# Shaping a minibinder against ferredoxin

Target, ferredoxin: MAFQRVGLSTRLFDRRPAVVTWVQGRPVLVARVEGQLYAIEAVCAHMGCVLLTETDGYRAVCPAHGAAYDLRTGALLQPAAVHPERSCGESNLSLPLPTYPARDVDGFLEVDLGG

Starting binder, 92 residues: SLKKRKKELEAMMKKLEKLAEGISEKTSKKSLLEALKKLLSKDWMKDLRKQVSEAKNMDQAYFYIRHHYFRLENMRDEVELDIEEEEAKKAQ

Structure prediction before any mutation:
């Protein structure tokens, strides 16, 4: 297990509650909530092709169809309003969505993908 | 300069945003790839062109374009923060 510097300044969280970044080629949504950093898989499990880009407190919200996931656990909190006939990604993103340790080291974001 | 870099990033973001807005069920992969080739020649955009060429449908192509839009947005916002810090130091 190793934290990796993502190359983003945590100053970004002074302007917005969440950012999407890439860690080892994988999209990760990182949010600051109540002074702590949370990281979760950014690909919405509903379709496999929509990025989770927004948060509301401890909820990561899919902008397309309203699916919501718990930032702390990855659990599905609210299903999508629409389920298309096919996924546009290699679906089978499992629930709960993967979550990852995240931290601020000297003003820079670090995330541990475990791998 | 930082301000020049910001303008370059914003121009790239606008181009990707406009391209994404134009994608529909009727959009061909060929036309999308031609548009990308004209818009962007930077090395990291080679990844986007490859992802779009391998996309299984237009929704997946759209997804990859949105990926790279947010990469640019993060870069642009960090440059903006650097500009603000530089100007704040000059004002002290």
């Amino acid at each position: 297990m190793a934290f990796q510097r993502v190359g983003l300044s945590t100053r970004l969280f002074d302007r917005r509650p969440a950012v999407v970044t890439w860690v080892q080629g994988r999209p990760v949504l990182v949010a600051r909530v109540e002074g702590q950093l949370y990281a979760i898989e950014a690909v919405c499990a509903h379709m496999g092709c929509v990025l989770l880009t927004e948060t509301d407190g401890y909820r990561a919200v899919c902008p397309a169809h309203g699916a919501a996931y718990d930032l702390r656990t990855g659990a599905l909190l609210q299903p999508a309003a629409v389920h298309p006939e096919r996924s546009c990604g290699e679906s089978n993103l499992s629930l709960p969505l993967p979550t990852y340790p995240a931290r601020d080291v000297d003003g820079f974001l670090e995330v541990d993908l475990g791998g | 300069s930082l301000k020049k870099r910001k303008k370059e990033l914003e121009a790239m973001m606008k181009k990707l945003e406009k391209l994404a807005e134009g994608i529909s069920e009727k959009t061909s992969k060929k036309s999308l790839l031609e548009a990308l080739k004209k818009l962007l020649s930077k090395d990291w955009m080679k990844d986007l062109r490859k992802q779009v060429s391998e996309a299984k449908n237009m929704d997946q192509a759209y997804f990859y374009i949105r990926h790279h839009y947010f990469r640019l947005e993060n870069m642009r916002d960090e440059v903006e923060l650097d500009i603000e810090e530089e100007e704040a130091k000059k004002a002290q």

The site on the target has an arginine-rich edge (R11, R15 and R16) beside the leucines L8 and L12, a strand carrying V20, T21 and W22, and a largely nonpolar patch around P27, C49 and L51. The binder lays its fourth helix across this surface. Its F63, H67 and F70 meet the patch and strand, while D77, D82, E84 and E85 pair with the arginines. All mutations are in the binder, on this helix unless noted.

The structures are modeled, and every verdict on binding is a prediction drawn from them, not a measurement.

## The arginine edge and the length of the helix

Q: If I introduce E73R, does predicted binding go down?

A: No, it goes up, and E73R is carried forward. E73 has no steady contact with the target, whereas R73 lies against target R16. That brings like charges together, and binder R76 now sits near R16 too. Arginines can stack their flat ends, which may help, but the contacts do not clearly explain the gain.

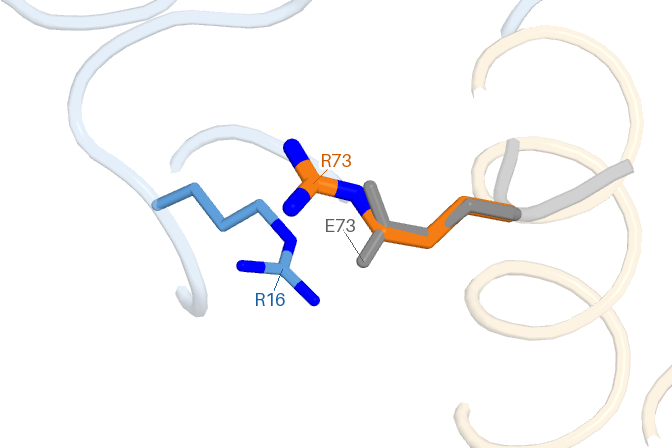
E73R beside target R16, with the old side chain gray, the new one orange and target residues blue. The close-ups each come from a single predicted structure, whose polar contacts are dashed; a bond that most other predictions lack is treated as absent in the text.

Q: Would R66F with D77E strengthen how the binder grips the target?

A: No, the pair weakens the predicted grip and is dropped. Binder position 66 only grazes target L51 with either side chain, and E77 keeps the salt bridge D77 makes to target R16. The losses lie nearby: binder F63 leaves target V50, and binder F70 leaves target L51. Looser nonpolar packing may be the cost.

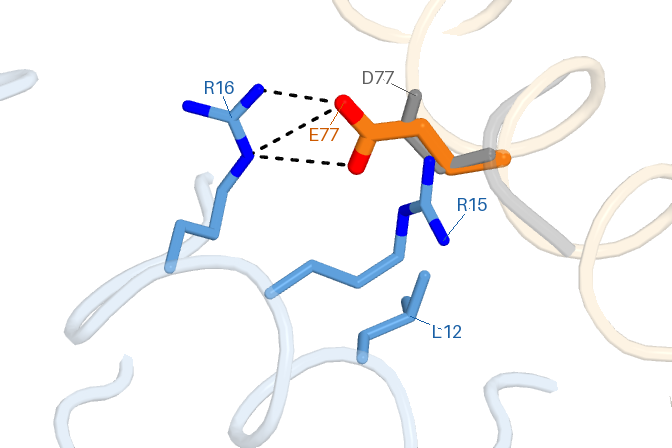
D77E with target L12, R15 and R16.

Q: Do D59Y, N74V, L81Q and D82Y together do anything to binding at all?

A: Yes, they are predicted to weaken it greatly, and none is kept. The variant cannot be placed reliably on the target, so only the old contacts offer clues. Tyrosines cannot reproduce the salt bridges from D59 to target R86 and from D82 to target R11. Valine lacks the amide with which N74 can hydrogen-bond to the backbone of target V20, and glutamine brings polarity where L81 rests on target R11, L12 and R15.

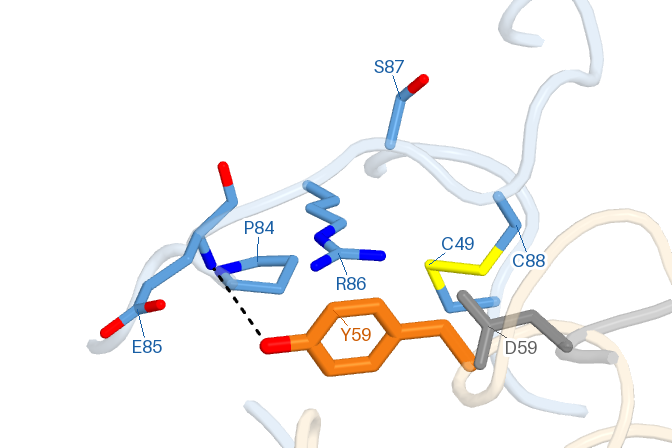
D59Y with target residues including C49, R86 and C88.

Q: How does the combination of Y62Q, N74T, E80Y and E85N look for binding?

A: Very poor; modeled binding deteriorates sharply, and the variant is set aside. Position 62 has no steady contact either way, and T74 retains the asparagine's contacts with target L8 and V20. Y80 trades a salt bridge to target R15 for packing, and N85 trades one to target R11 for a hydrogen bond. The binder also shifts, breaking its links from E78 to target S9 and from D82 to R11. Weaker charge pairing along the edge is a plausible cause.

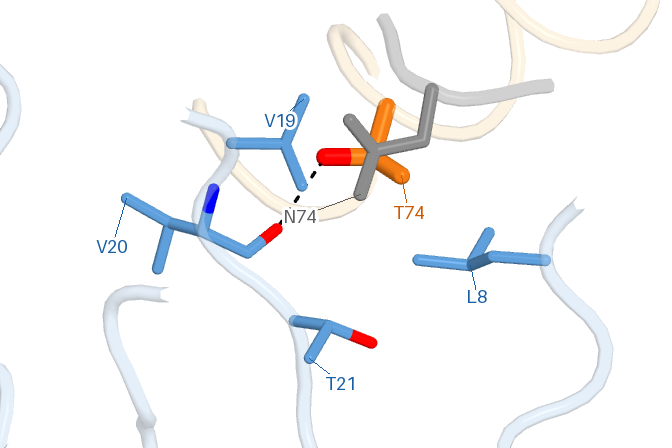
N74T with target L8, V19, V20 and T21.

## Around the target's tryptophan and leucines

Q: So if I introduce H67V and E78M, does binding go down?

A: No, it is predicted to go up, and both mutations join E73R. H67 touches target W22 and P27, while V67 sits against W22 and L51. M78 gives up the glutamate's hydrogen bond to the backbone of target S9 and lies along L8, S9 and L12. Both put nonpolar side chains on mostly nonpolar surface, which probably helps, though their contributions cannot be separated.

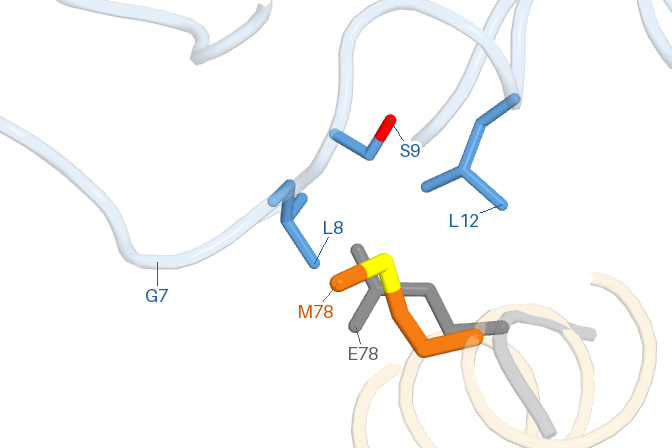
E78M with target G7, L8, S9 and L12.

Q: Would R71F with R73D tighten the binder's grip?

A: No, the computed grip weakens, so both arginines stay. R71 rests on target W22, whereas F71 only brushes target T21. D73 turns the like-charge contact with target R16 into a salt bridge, and target R15 switches partners from binder E80 to D77. Lost packing on the tryptophan may outweigh the attractive new charge pair, but neither mutation is tested alone.

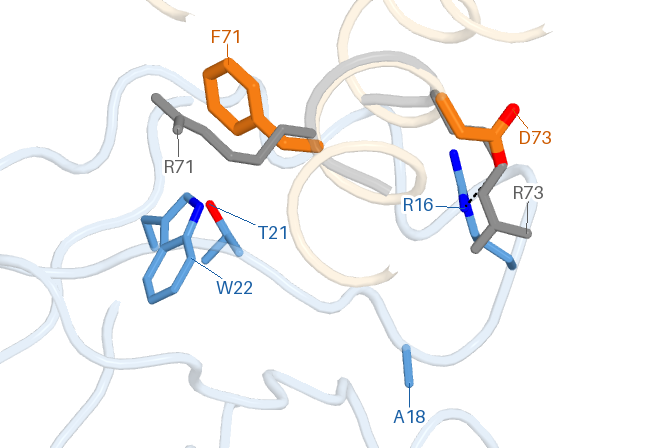
R73D and R71F with target R16, A18, T21 and W22.

Q: Does L81M do anything to binding at all?

A: Yes, it strengthens predicted binding and enters the best design so far. Methionine touches the same target residues as leucine, R11, L12 and R15, while binder N74 gains contact with L12. The longer, unbranched side chain may settle more easily between that leucine and the nonpolar stems of the arginines.

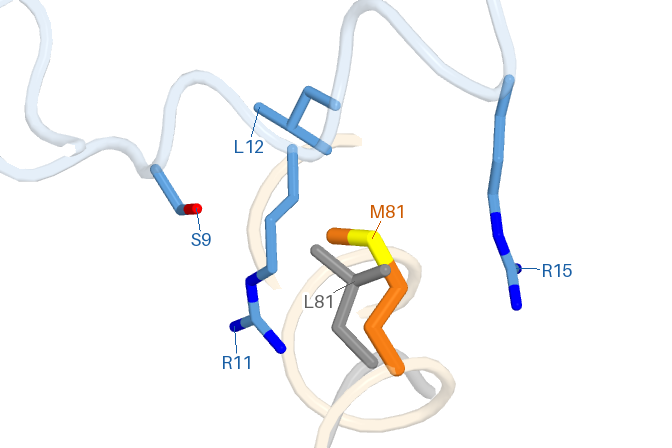
L81M with target S9, R11, L12 and R15.

Q: How do D59N, N74M, M81R and E84V look for binding?

A: Very poor; predicted binding falls steeply, and all four are discarded. No trustworthy bound arrangement emerges. The mutations remove the charges with which D59 and E84 pair with target R86 and R15, and replace N74, which hydrogen-bonds to the backbone of target V20. They also put a positive charge where M81 nestles between target R11 and R15. Any of these could contribute.

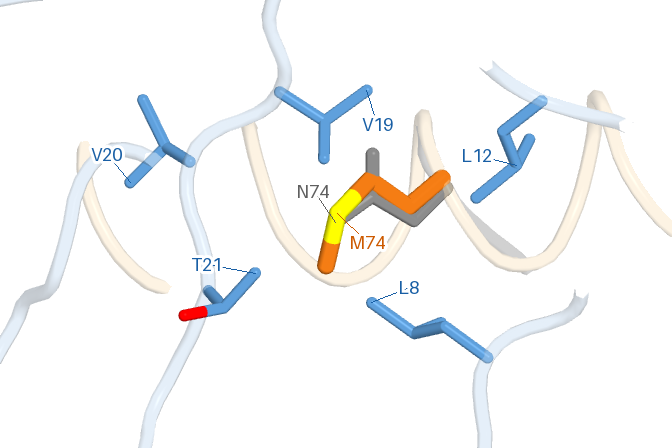
N74M, laid onto the earlier design's pose, with target L8, L12, V19, V20 and T21.

Q: If I introduce H68V, does binding go down?

A: Yes, it is predicted to drop, so H68 stays. The histidine only skims target W22, and valine makes no lasting contact. Nearby, binder F63, Y64 and F70 lose their packing on target P27, W22 and V20, respectively. Valine, a branched residue that favors helices only weakly, may disturb how this stretch sits.

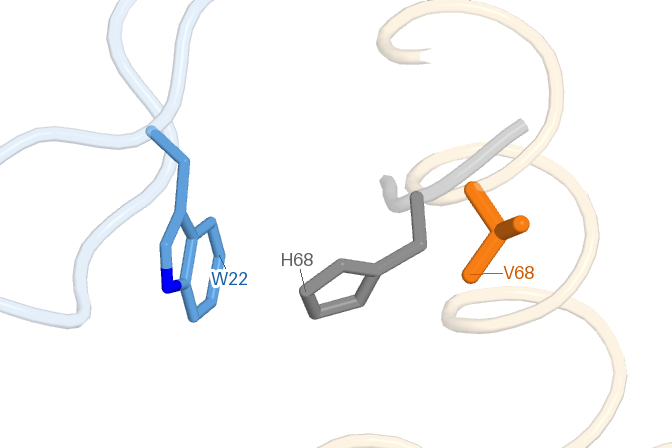
H68V beside target W22.

## The nonpolar patch and the charged contacts

Q: Would F63M strengthen how the binder grips the target?

A: No, predicted binding stays roughly where it was, and F63 remains. The ring covers target P27, V43, C49, V50 and L51. Methionine keeps V43, C49 and L51, and binder D77 gains a salt bridge to target R15. The patch seems to accept a flexible nonpolar chain as readily as an aromatic ring.

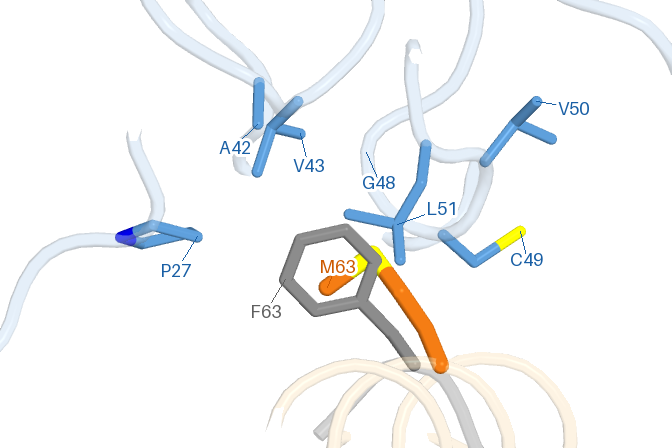
F63M with target residues including P27, V43, C49, V50 and L51.

Q: Does E85D do anything to binding at all?

A: Not really, it is neutral in the prediction and is not adopted. The shorter acid preserves the salt bridge to target R11, although binder D82 loses its own bridge to that arginine. Either acid appears to serve at position 85.

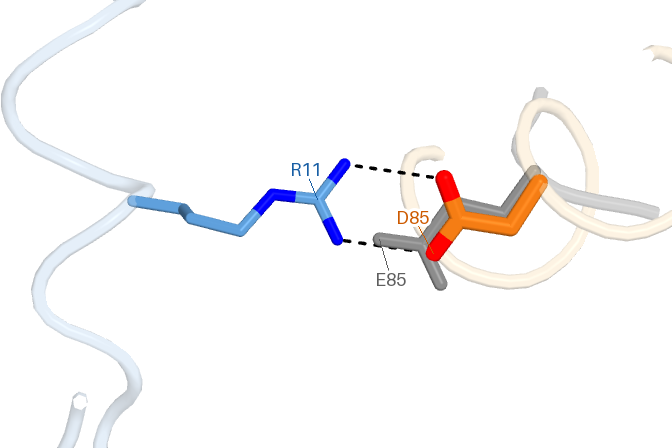
E85D beside target R11.

Q: How does D77E on its own look for binding?

A: Unremarkable, with modeled binding about unchanged, so D77 stays. Both acids form a salt bridge with target R16, while packing moves from target L12 to R16. This hints that R66F is the costly half of the earlier pair, though the surrounding design has changed since then.

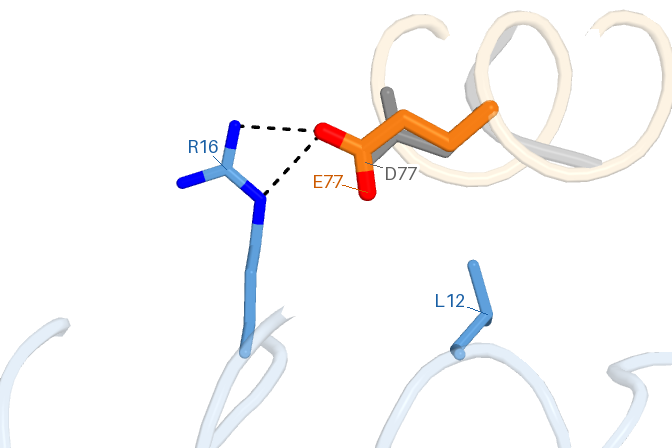
D77E with target L12 and R16.

Q: If I introduce Q51I, on the third helix, together with R73D, does binding go down?

A: Yes, computed binding drops, and neither is kept. Binder position 51 touches target W22 with either side chain. D73 again forms a salt bridge with target R16, and target R15 again swaps binder E80 for D77. Binder F63 and N74 also lose contact with target V50 and L12, respectively. Both variants containing R73D fare worse, which casts suspicion on it without isolating it.

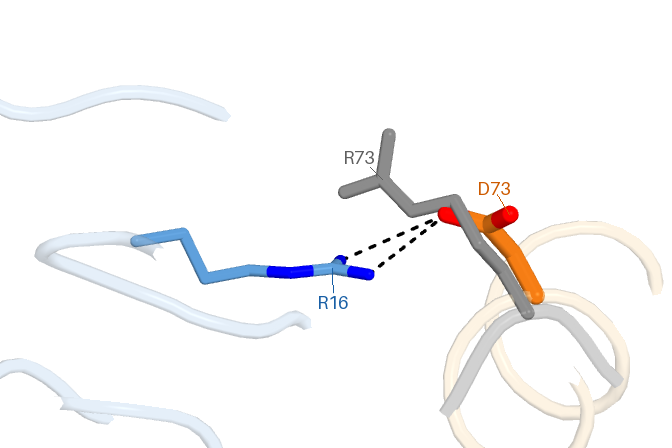
R73D beside target R16.

## The strand and the neighboring arginines

Q: Would F63M, H68D, R71E and E84R together strengthen the grip?

A: Yes, they strengthen predicted binding, and all four are carried forward. D68 hydrogen-bonds to target W22, which H68 hardly reaches. Where R71 leans on W22, E71 hydrogen-bonds to its backbone and both packs against and hydrogen-bonds to target T21. M63 holds target V43, C49 and L51. R84 replaces a salt bridge to target R15 with a like-charge approach, but binder D77 picks up a bridge to R15. Since F63M alone is neutral, the new bonds to the strand are a plausible, unproven source of the gain.

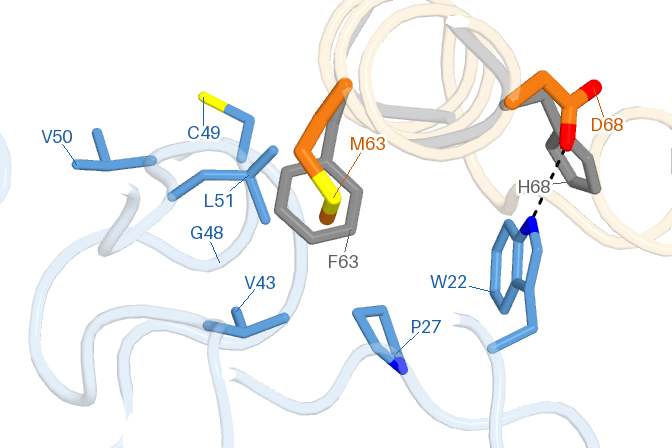
F63M and H68D with target residues including W22, V43, C49 and L51.

Q: Do E71T and E85Y do anything to binding at all?

A: Not really, the pair is predicted to be neutral, and the best design so far stands. T71 loses the glutamate's hydrogen bonds and only grazes the target strand, while Y85 gives up the salt bridge to target R11. New contacts may compensate: binder N57 bonds to the backbone of target C88, and binder M63 and M81 reach target V50 and R15, respectively. Neither glutamate appears indispensable.

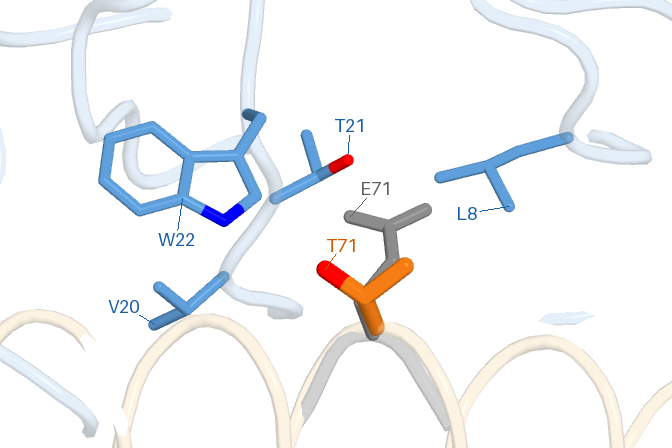
E71T with target L8, V20, T21 and W22.

Q: How do Q51L, on the third helix, and D77Y look for binding?

A: Very poor; expected binding deteriorates greatly, and both are dropped. The model finds no dependable placement for this variant. Beforehand, Q51 rests on target W22 and D77 forms salt bridges with target R15 and R16. Replacing that acid with a bulky, uncharged ring is the likelier culprit, though Q51L may contribute.

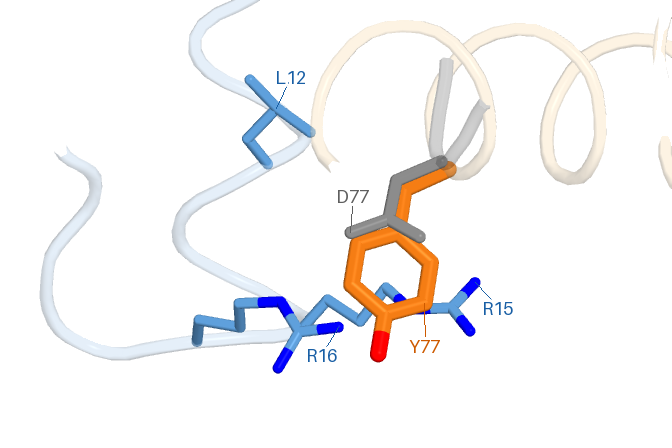
D77Y, laid onto the earlier design's pose, with target L12, R15 and R16.

## The whole interface

The best design overall carries F63M, H67V, H68D, R71E, E73R, E78M, L81M and E84R. It is predicted to bind far better than the starting binder, and its interface is modeled with confidence.

Final binder: SLKKRKKELEAMMKKLEKLAEGISEKTSKKSLLEALKKLLSKDWMKDLRKQVSEAKNMDQAYMYIRVDYFELRNMRDMVEMDIREEEAKKAQ

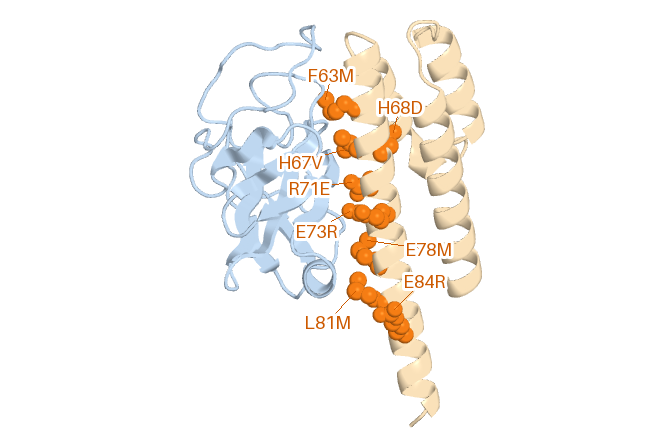
The final complex, with the target pale blue, the binder pale orange and side chains that differ from the start as orange spheres.

The predictions favor a helix that covers the target's nonpolar surface with nonpolar side chains. That means phenylalanine or methionine at binder position 63, V67 and F70 over target V20 and L51, and methionines at 78 and 81 around target L12. Along the strand, the favored design offers hydrogen bonds from binder D68, E71 and N74, although E71 seems replaceable.

They also favor acids facing the target's arginines: either acid at binder position 77 for R16, D59 for R86, and D82 or an acid at 85 for R11. Position 73 is an exception, where arginine is preferred to glutamate despite lying next to target R16, and binder R84 is tolerated near target R15. The changes to avoid, by these predictions, are valine at 68 and, on the less certain evidence of combined mutations, aspartate at 73, aromatic rings at 66, 71 or 77, a polar or positive side chain at 81, and removing several salt-bridging acids at once.